Biochemist: What are the target and the starting design?

Structural biologist: The target is an AbiEi antitoxin C-terminal domain-containing protein from Candidatus Paceibacterota, possibly just one domain of it: MNIAALRSAIAASVFLDTQVRRVFVAESASNIRTQLSRWTTQGQLVRLKRGVYHFAERPIEELNLSQWLYTPSYISLETALNIQGILPDVAQQVTSITPTTTRSFQTAYGTYSYAKIKPALFFGFSSEGSGDQAYQLAHPEKAVLDYLYLRHVTSISEARLQLSRGFVRSRRFCAYLAQFPRRVSRVLEEVR

The starting design is a 63-residue minibinder: RRISRERQEAYLSFIEYAMRYFELSERDERFFRFYRRRFYKHGMTEEQAEQLIELIERVRRRQ

The two are predicted to dock like this:
Amino acid sequence: MNIAALRSAIAASVFLDTQVRRVFVAESASNIRTQLSRWTTQGQLVRLKRGVYHFAERPIEELNLSQWLYTPSYISLETALNIQGILPDVAQQVTSITPTTTRSFQTAYGTYSYAKIKPALFFGFSSEGSGDQAYQLAHPEKAVLDYLYLRHVTSISEARLQLSRGFVRSRRFCAYLAQFPRRVSRVLEEVR
Amino acid sequence: RRISRERQEAYLSFIEYAMRYFELSERDERFFRFYRRRFYKHGMTEEQAEQLIELIERVRRRQ
Repeated sequence: MNIAALRSAIAASVFLDTQVRRVFVAESASNIRTQLSRWTTQGQLVRLKRGVYHFAERPIEELNLSQWLYTPSYISLETALNIQGILPDVAQQVTSITPTTTRSFQTAYGTYSYAKIKPALFFGFSSEGSGDQAYQLAHPEKAVLDYLYLRHVTSISEARLQLSRGFVRSRRFCAYLAQFPRRVSRVLEEVR
Repeated sequence: RRISRERQEAYLSFIEYAMRYFELSERDERFFRFYRRRFYKHGMTEEQAEQLIELIERVRRRQ
């Protein structure tokens, strides 16, 4: 296997070492691992974590990396709130939610963190972008509720959340809020 | 009782992700194909969603 053969076999920017093994069936797993490591050292690949790589010359969407690093998950909390203009501060990491286990990864593109939520609250997100660069992003209403809940926010104004009364009274916001513990609705009373 | 259509579509997308990118045993591939077809036609209960999450987590750990 050479790098040109790998580039031809994988059209996406990001890939797993397991995909390489499925395409190059005659190659041993040890040889594949050695070649991927060499090309990473040479700067032709970027290793995002064990078993996850991207072609250095191909563009990536940094939000898309979230699901490559840890799935099932969706982007929420500080990252989603900043994207949607509700929290003015730029998030220090790409923040995501998972129904499985809390984790974080240090990568060439910064820290990706995953906060556990119970499965019953794993909802309120949709795919953004297209193709192999798509990512799962919380709706604005869910990003707010996830944040209030998982960050144990007690004051909207101290958290600097830019919420309107119309937003917190909207149909979607109220439907999502009904699934959360009462302490979340109590925090929202200063806005309602 | 079935979970919302929004949640069902999200879980189907995670099945598609796992089937496309993960190395699956014959048994796990069969389970994912079964769940994909079933949920497309019949929807998903909360219990089924939790079972699917556990399956995805197990498969992910084996990668």

All structures and outcomes here come from computational prediction, and none is confirmed by experiment. The binder's first helix lies across target Phe122, Phe125, Pro72 and Trp68. The following loop meets target Thr18 and Arg22, while the third helix covers target Pro99, Thr100 and Pro119.

Biochemist: What does Gln63→Glu do at the binder's C-terminus?

Structural biologist: The predicted effect is negative. Gln63 only grazes target Thr18. Glutamate also brushes target Arg50 but forms no salt bridge, and binder Phe22 loses target Leu16. The added charge apparently finds no firm partner.

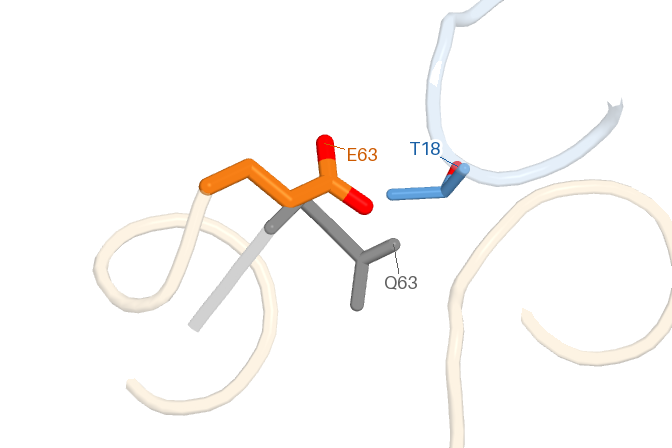
Binder Gln63→Glu near target Thr18, with the old side chain gray, the new one orange and target residues blue. Here and below, any dashes link polar atoms that lie close in one sampled model; the text goes by what most predictions agree on, which may be fewer bonds.

Biochemist: And Glu23→Ile, in the binder's loop?

Structural biologist: Computed binding goes up, and this mutant becomes the current lead. Glutamate touches target Thr18 and forms a salt bridge with target Arg21. Isoleucine gives up that bridge but rests against Thr18, Arg21 and Arg22. Arginine has a hydrocarbon stem, so nonpolar contact may compensate in this setting.

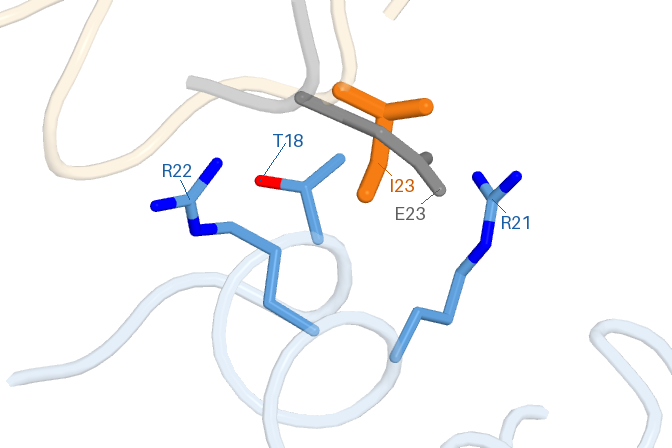
Binder Glu23→Ile with target Thr18, Arg21 and Arg22.

Biochemist: What about Ile23→Asn?

Structural biologist: It is predicted to bind much worse. Asparagine keeps target Thr18 but loses both arginines, and its polar amide gains no hydrogen bond to the target in return.

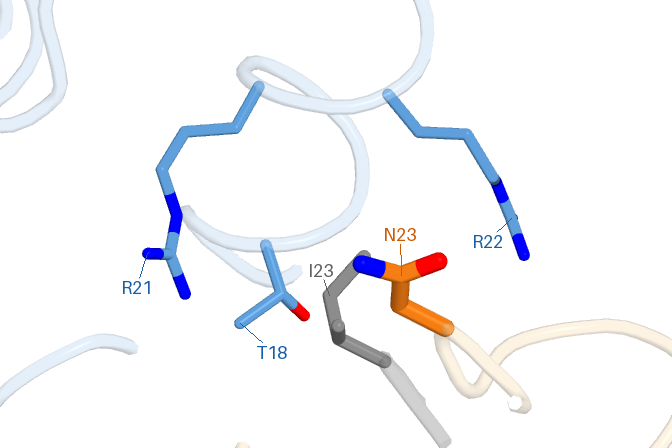
Binder Ile23→Asn with target Thr18, Arg21 and Arg22.

Biochemist: How does Arg7→Gln fare in the first helix?

Structural biologist: Computed binding is essentially unchanged, so Arg7 stays. Both residues hydrogen-bond to the backbone of target Pro119 and touch Ala120, and glutamine adds Phe123. The positive charge seems dispensable.

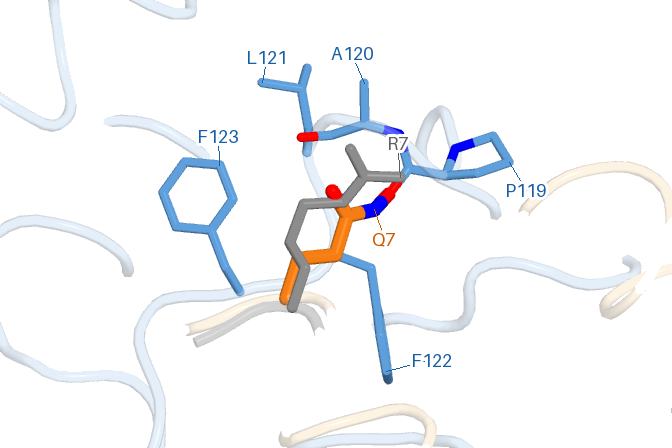
Binder Arg7→Gln beside target residues Pro119 through Phe123.

Biochemist: What happens with Ile23→Ser?

Structural biologist: It is expected to reduce affinity sharply. In this mutant, serine only skims target Thr18, and nothing replaces isoleucine's contacts with target Arg21 and Arg22.

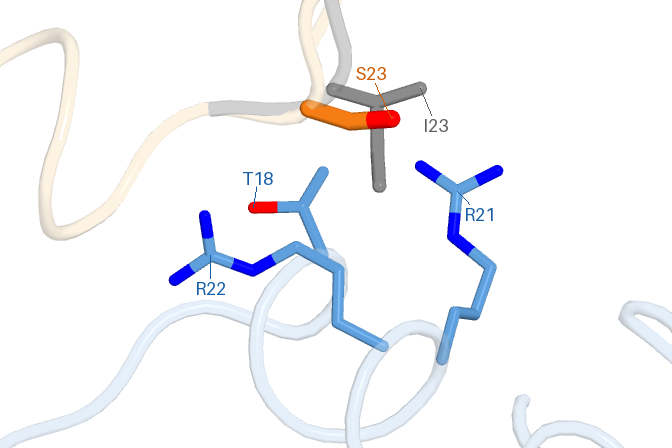
Binder Ile23→Ser with target Thr18, Arg21 and Arg22.

Biochemist: And Gln63→Ser?

Structural biologist: The predicted effect is strongly negative. The mutant cannot be placed reliably on the target. Glutamine's faint contacts with target Thr18 and Arg50 don't explain so large a loss.

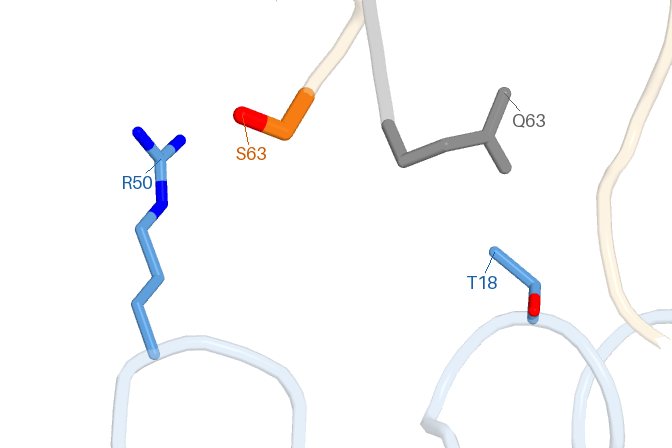
Binder Gln63→Ser near target Thr18 and Arg50.

Biochemist: What does Ile23→Ala do?

Structural biologist: Computed binding drops steeply. Alanine touches only target Arg22, and the backbone hydrogen bonds from binder Met19, Arg20 and Tyr21 to target Arg22 or Thr18 disappear. Isoleucine may help seat that whole stretch in the current lead.

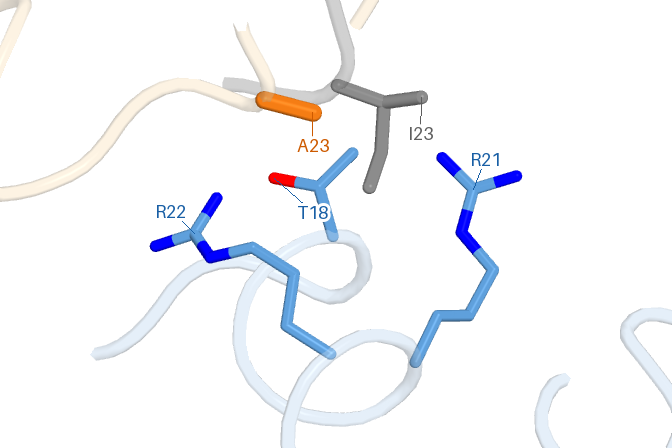
Binder Ile23→Ala with target Thr18, Arg21 and Arg22.

Biochemist: How about Leu12→Gln in the first helix?

Structural biologist: It is expected to hurt badly. Neither residue makes lasting contact with the target, yet binder Arg60 lets go of target Thr100. Leucine may support the binder's own fold, though the interface contacts cannot establish that.

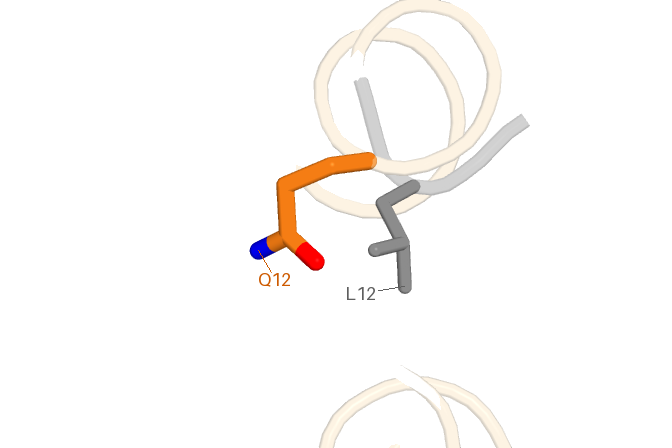
Binder Leu12→Gln, with no target residue close enough to be drawn.

Biochemist: What about reversing a charge with Glu6→Arg?

Structural biologist: That mutant is predicted to bind far worse. Glu6 lies against target Phe123 and hydrogen-bonds to the backbone of Gly124, whereas the arginine mutant has no dependable placement. A carboxylate can accept a bond from a backbone NH and arginine's side chain cannot, which may be the reason.

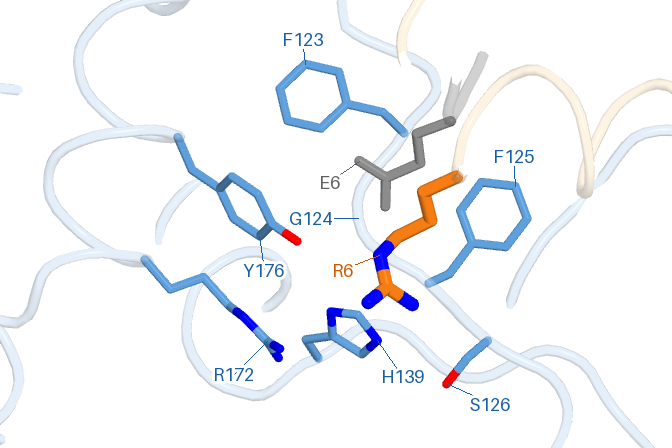
Binder Glu6→Arg with target Phe123, Gly124, Phe125, His139 and Tyr176.

Biochemist: And Tyr21→Asn?

Structural biologist: The predicted effect is large and negative. Tyrosine rests against target Gln19 and Trp68, and its backbone hydrogen-bonds to Thr18. Asparagine makes only glancing contacts there, suggesting that it covers this patch less well than a ring.

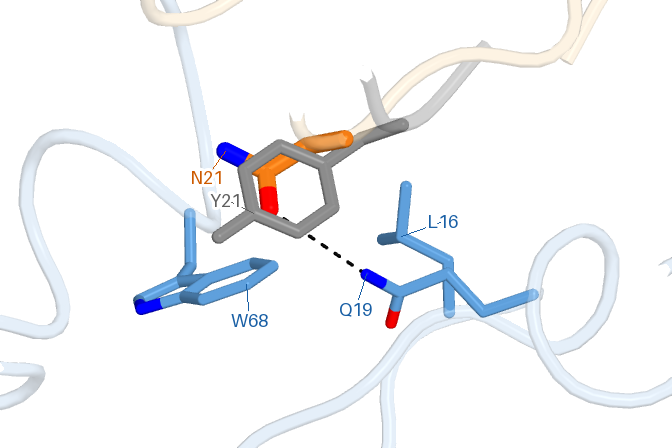
Binder Tyr21→Asn with target Leu16, Gln19 and Trp68.

Biochemist: What if Arg7→Met, Tyr17→Phe, Tyr21→Asn and Phe22→Leu come together?

Structural biologist: Computed binding goes down. Binder Met7 touches target Phe123 but cannot make the hydrogen bond to Pro119, and binder Leu22 loses target Leu16. On the other hand, binder Phe17 extends from target Thr71 to Gln67 and Trp68, and binder Asn21 hydrogen-bonds to target Gln19. The loss is milder than with Tyr21→Asn alone, but I can't say which substitution softens it.

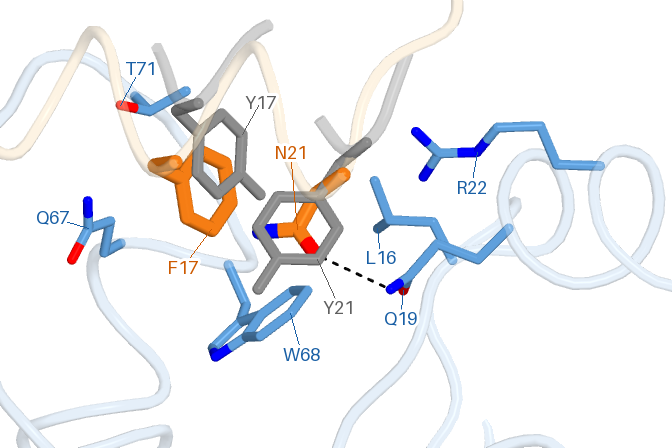
Binder Tyr21→Asn and Tyr17→Phe with target Leu16, Gln19, Arg22, Gln67, Trp68 and Thr71.

Biochemist: How does Ala10→Leu fare?

Structural biologist: It is expected to reduce affinity greatly. Alanine sits against target Phe122 and Phe125. Leucine also reaches Pro72 and Gln136, but binder Ile23 loses target Thr18 and Arg22. The extra bulk probably shifts the binder at the expense of distant contacts.

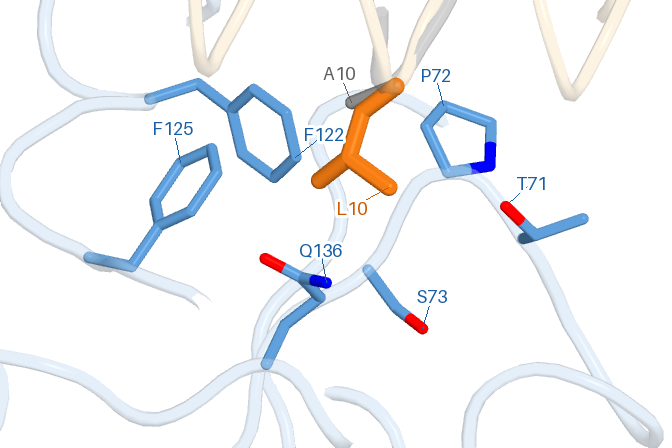
Binder Ala10→Leu with target Pro72, Phe122, Phe125 and Gln136, the old binder laid onto the new pose.

Biochemist: And Tyr11→Asp?

Structural biologist: Computed binding falls a long way. Tyrosine lies against target Phe122, and with aspartate the binder's position becomes uncertain. A short, charged side chain is probably a poor partner for that aromatic surface.

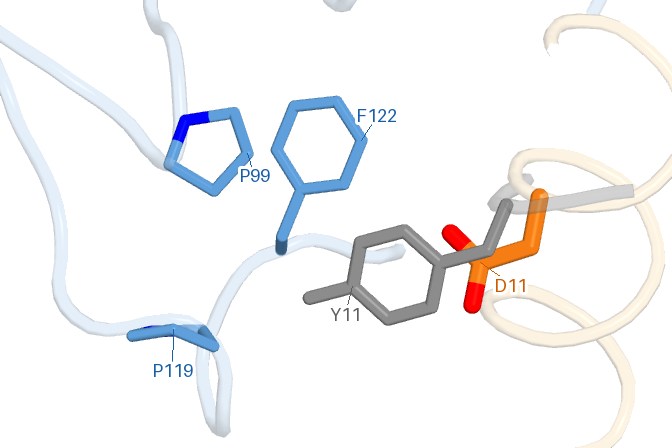
Binder Tyr11→Asp with target Pro99, Pro119 and Phe122.

Biochemist: What does Tyr21→His do?

Structural biologist: It is predicted to bind much worse than the current lead. Tyrosine's contacts with target Gln19 and Trp68 may matter here, but the mutant's placement is too uncertain to show what histidine does instead.

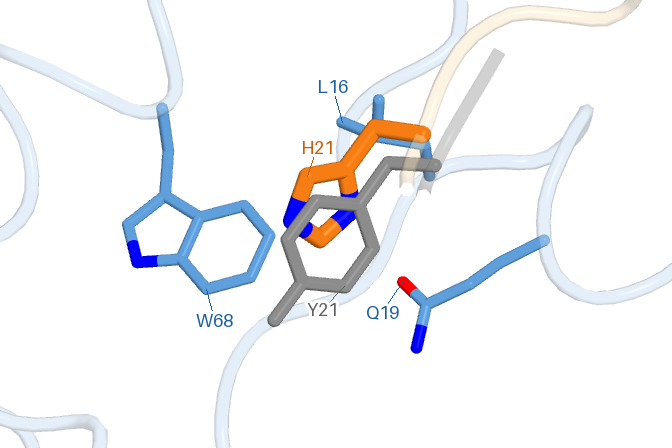
Binder Tyr21→His with target Leu16, Gln19 and Trp68, the variant laid onto the earlier design's pose.

Biochemist: What about Tyr17→Trp, Glu50→Arg, Ile53→Leu and Glu57→Val together?

Structural biologist: The set is expected to enhance affinity, and all four join Ile23 in the current lead. Binder Tyr17 touches target Thr71, while the larger tryptophan also spans Gln67 and Trp68. Binder Leu53 keeps target Pro119 and adds Pro72 and Pro99. Binder Val57 meets target Thr100 as glutamate does, and neither residue at binder position 50 holds a consistent contact. Broader nonpolar coverage is a plausible explanation, but no single substitution can take the credit.

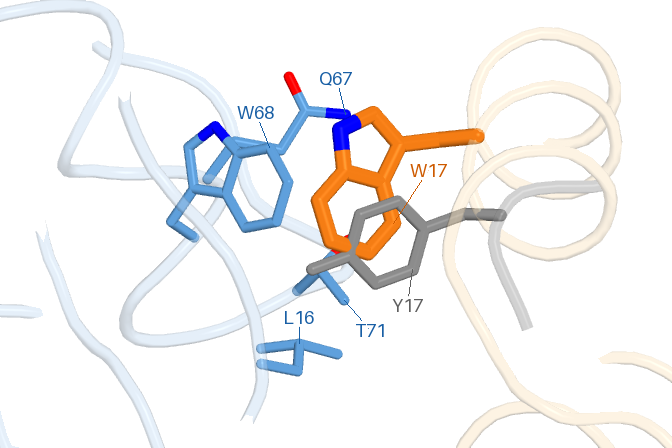
Binder Tyr17→Trp with target Leu16, Gln67, Trp68 and Thr71.

Biochemist: How does Ile23→Ser fare in this background?

Structural biologist: The predicted effect is positive, and serine is carried forward. Isoleucine here touches target Thr18 and Arg22 but no longer Arg21. Serine hydrogen-bonds to the backbone of Thr18, a bond the earlier serine mutant lacks. The four intervening substitutions may seat the loop so that a hydroxyl can reach it.

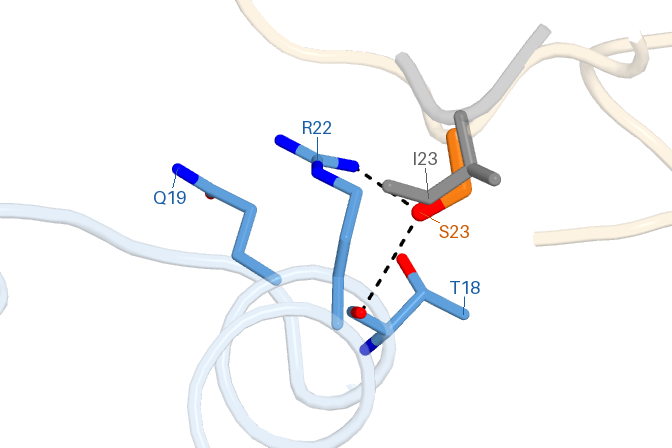
Binder Ile23→Ser with target Thr18, Gln19 and Arg22.

Biochemist: And Phe14→Val in the first helix?

Structural biologist: It is expected to help, so the current lead takes valine. Phenylalanine touches target Pro72, Ser73, Phe122 and Phe125. Valine keeps only Pro72 and Phe122, while the backbone of binder Phe22 regains a hydrogen bond to target Arg22. The smaller side chain may let the helix settle more comfortably.

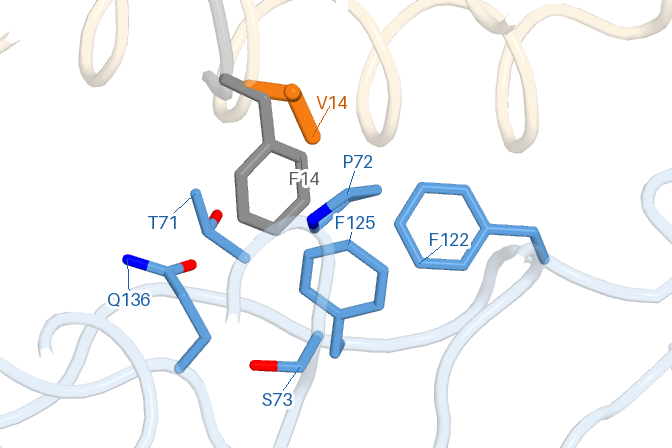
Binder Phe14→Val with target Pro72, Ser73, Phe122 and Phe125.

Biochemist: What does Tyr21→His do with those substitutions in place?

Structural biologist: The predicted effect is about neutral, and tyrosine stays. Both rings lie against target Trp68, and the histidine's backbone also hydrogen-bonds to target Gln19. The contrast with its earlier predicted loss suggests that the reshaped interface depends less on tyrosine.

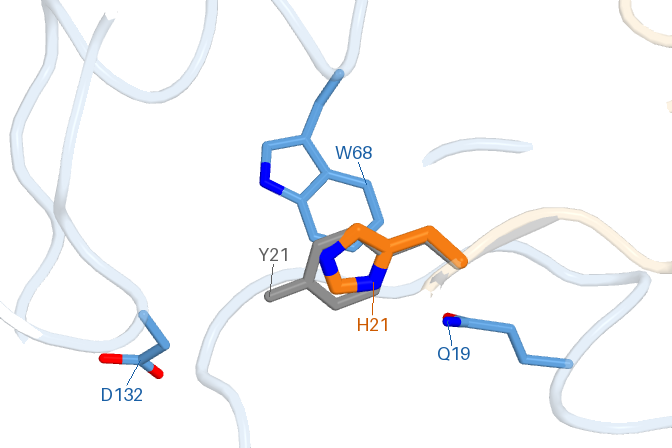
Binder Tyr21→His with target Gln19, Trp68 and Asp132.

Biochemist: Which design is best overall?

Structural biologist: It is the one carrying Phe14→Val, Tyr17→Trp, Glu23→Ser, Glu50→Arg, Ile53→Leu and Glu57→Val. It is predicted to bind far better than the start, with a confidently modelled interface: RRISRERQEAYLSVIEWAMRYFSLSERDERFFRFYRRRFYKHGMTEEQARQLLELIVRVRRRQ

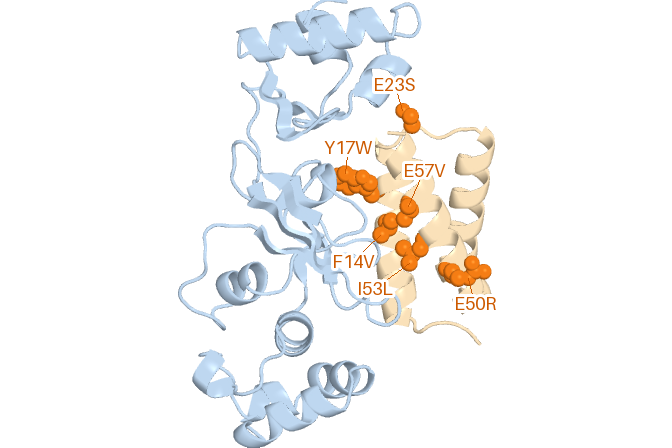
The final complex, with the target pale blue, the binder pale orange and side chains that differ from the start as orange spheres.

Biochemist: So what does this target want from a binder?

Structural biologist: The predictions favor a closely fitted, largely nonpolar face with hydrogen bonds at its edges. Around target Phe122, Phe125 and Pro72, that means small Ala10, compact Val14 and aromatic Tyr11 on the binder. Target Trp68 pairs with rings at binder positions 17 and 21, and target Leu16 with binder Phe22. Binder Leu53 and Val57 cover target Pro99, Pro119 and Thr100, although their benefit is seen only as part of a group.

At the edges, the predictions favor keeping binder Glu6 by target Phe123 and Tyr176, a hydrogen-bond donor at position 7 for target Pro119, and Gln63 near target Thr18. Binder Arg60 hydrogen-bonds to target Tyr70, Thr71 and Thr100, but is never varied. Binder position 23 depends on context, with isoleucine favored earlier and serine once it can bond to target Thr18.

The predictions disfavor arginine at binder position 6, bulk at 10, aspartate at 11, glutamine in place of Leu12, asparagine at 21, and glutamate or serine at 63. Extra contacts alone are no guide, and a substitution's predicted effect can reverse when the rest of the binder changes.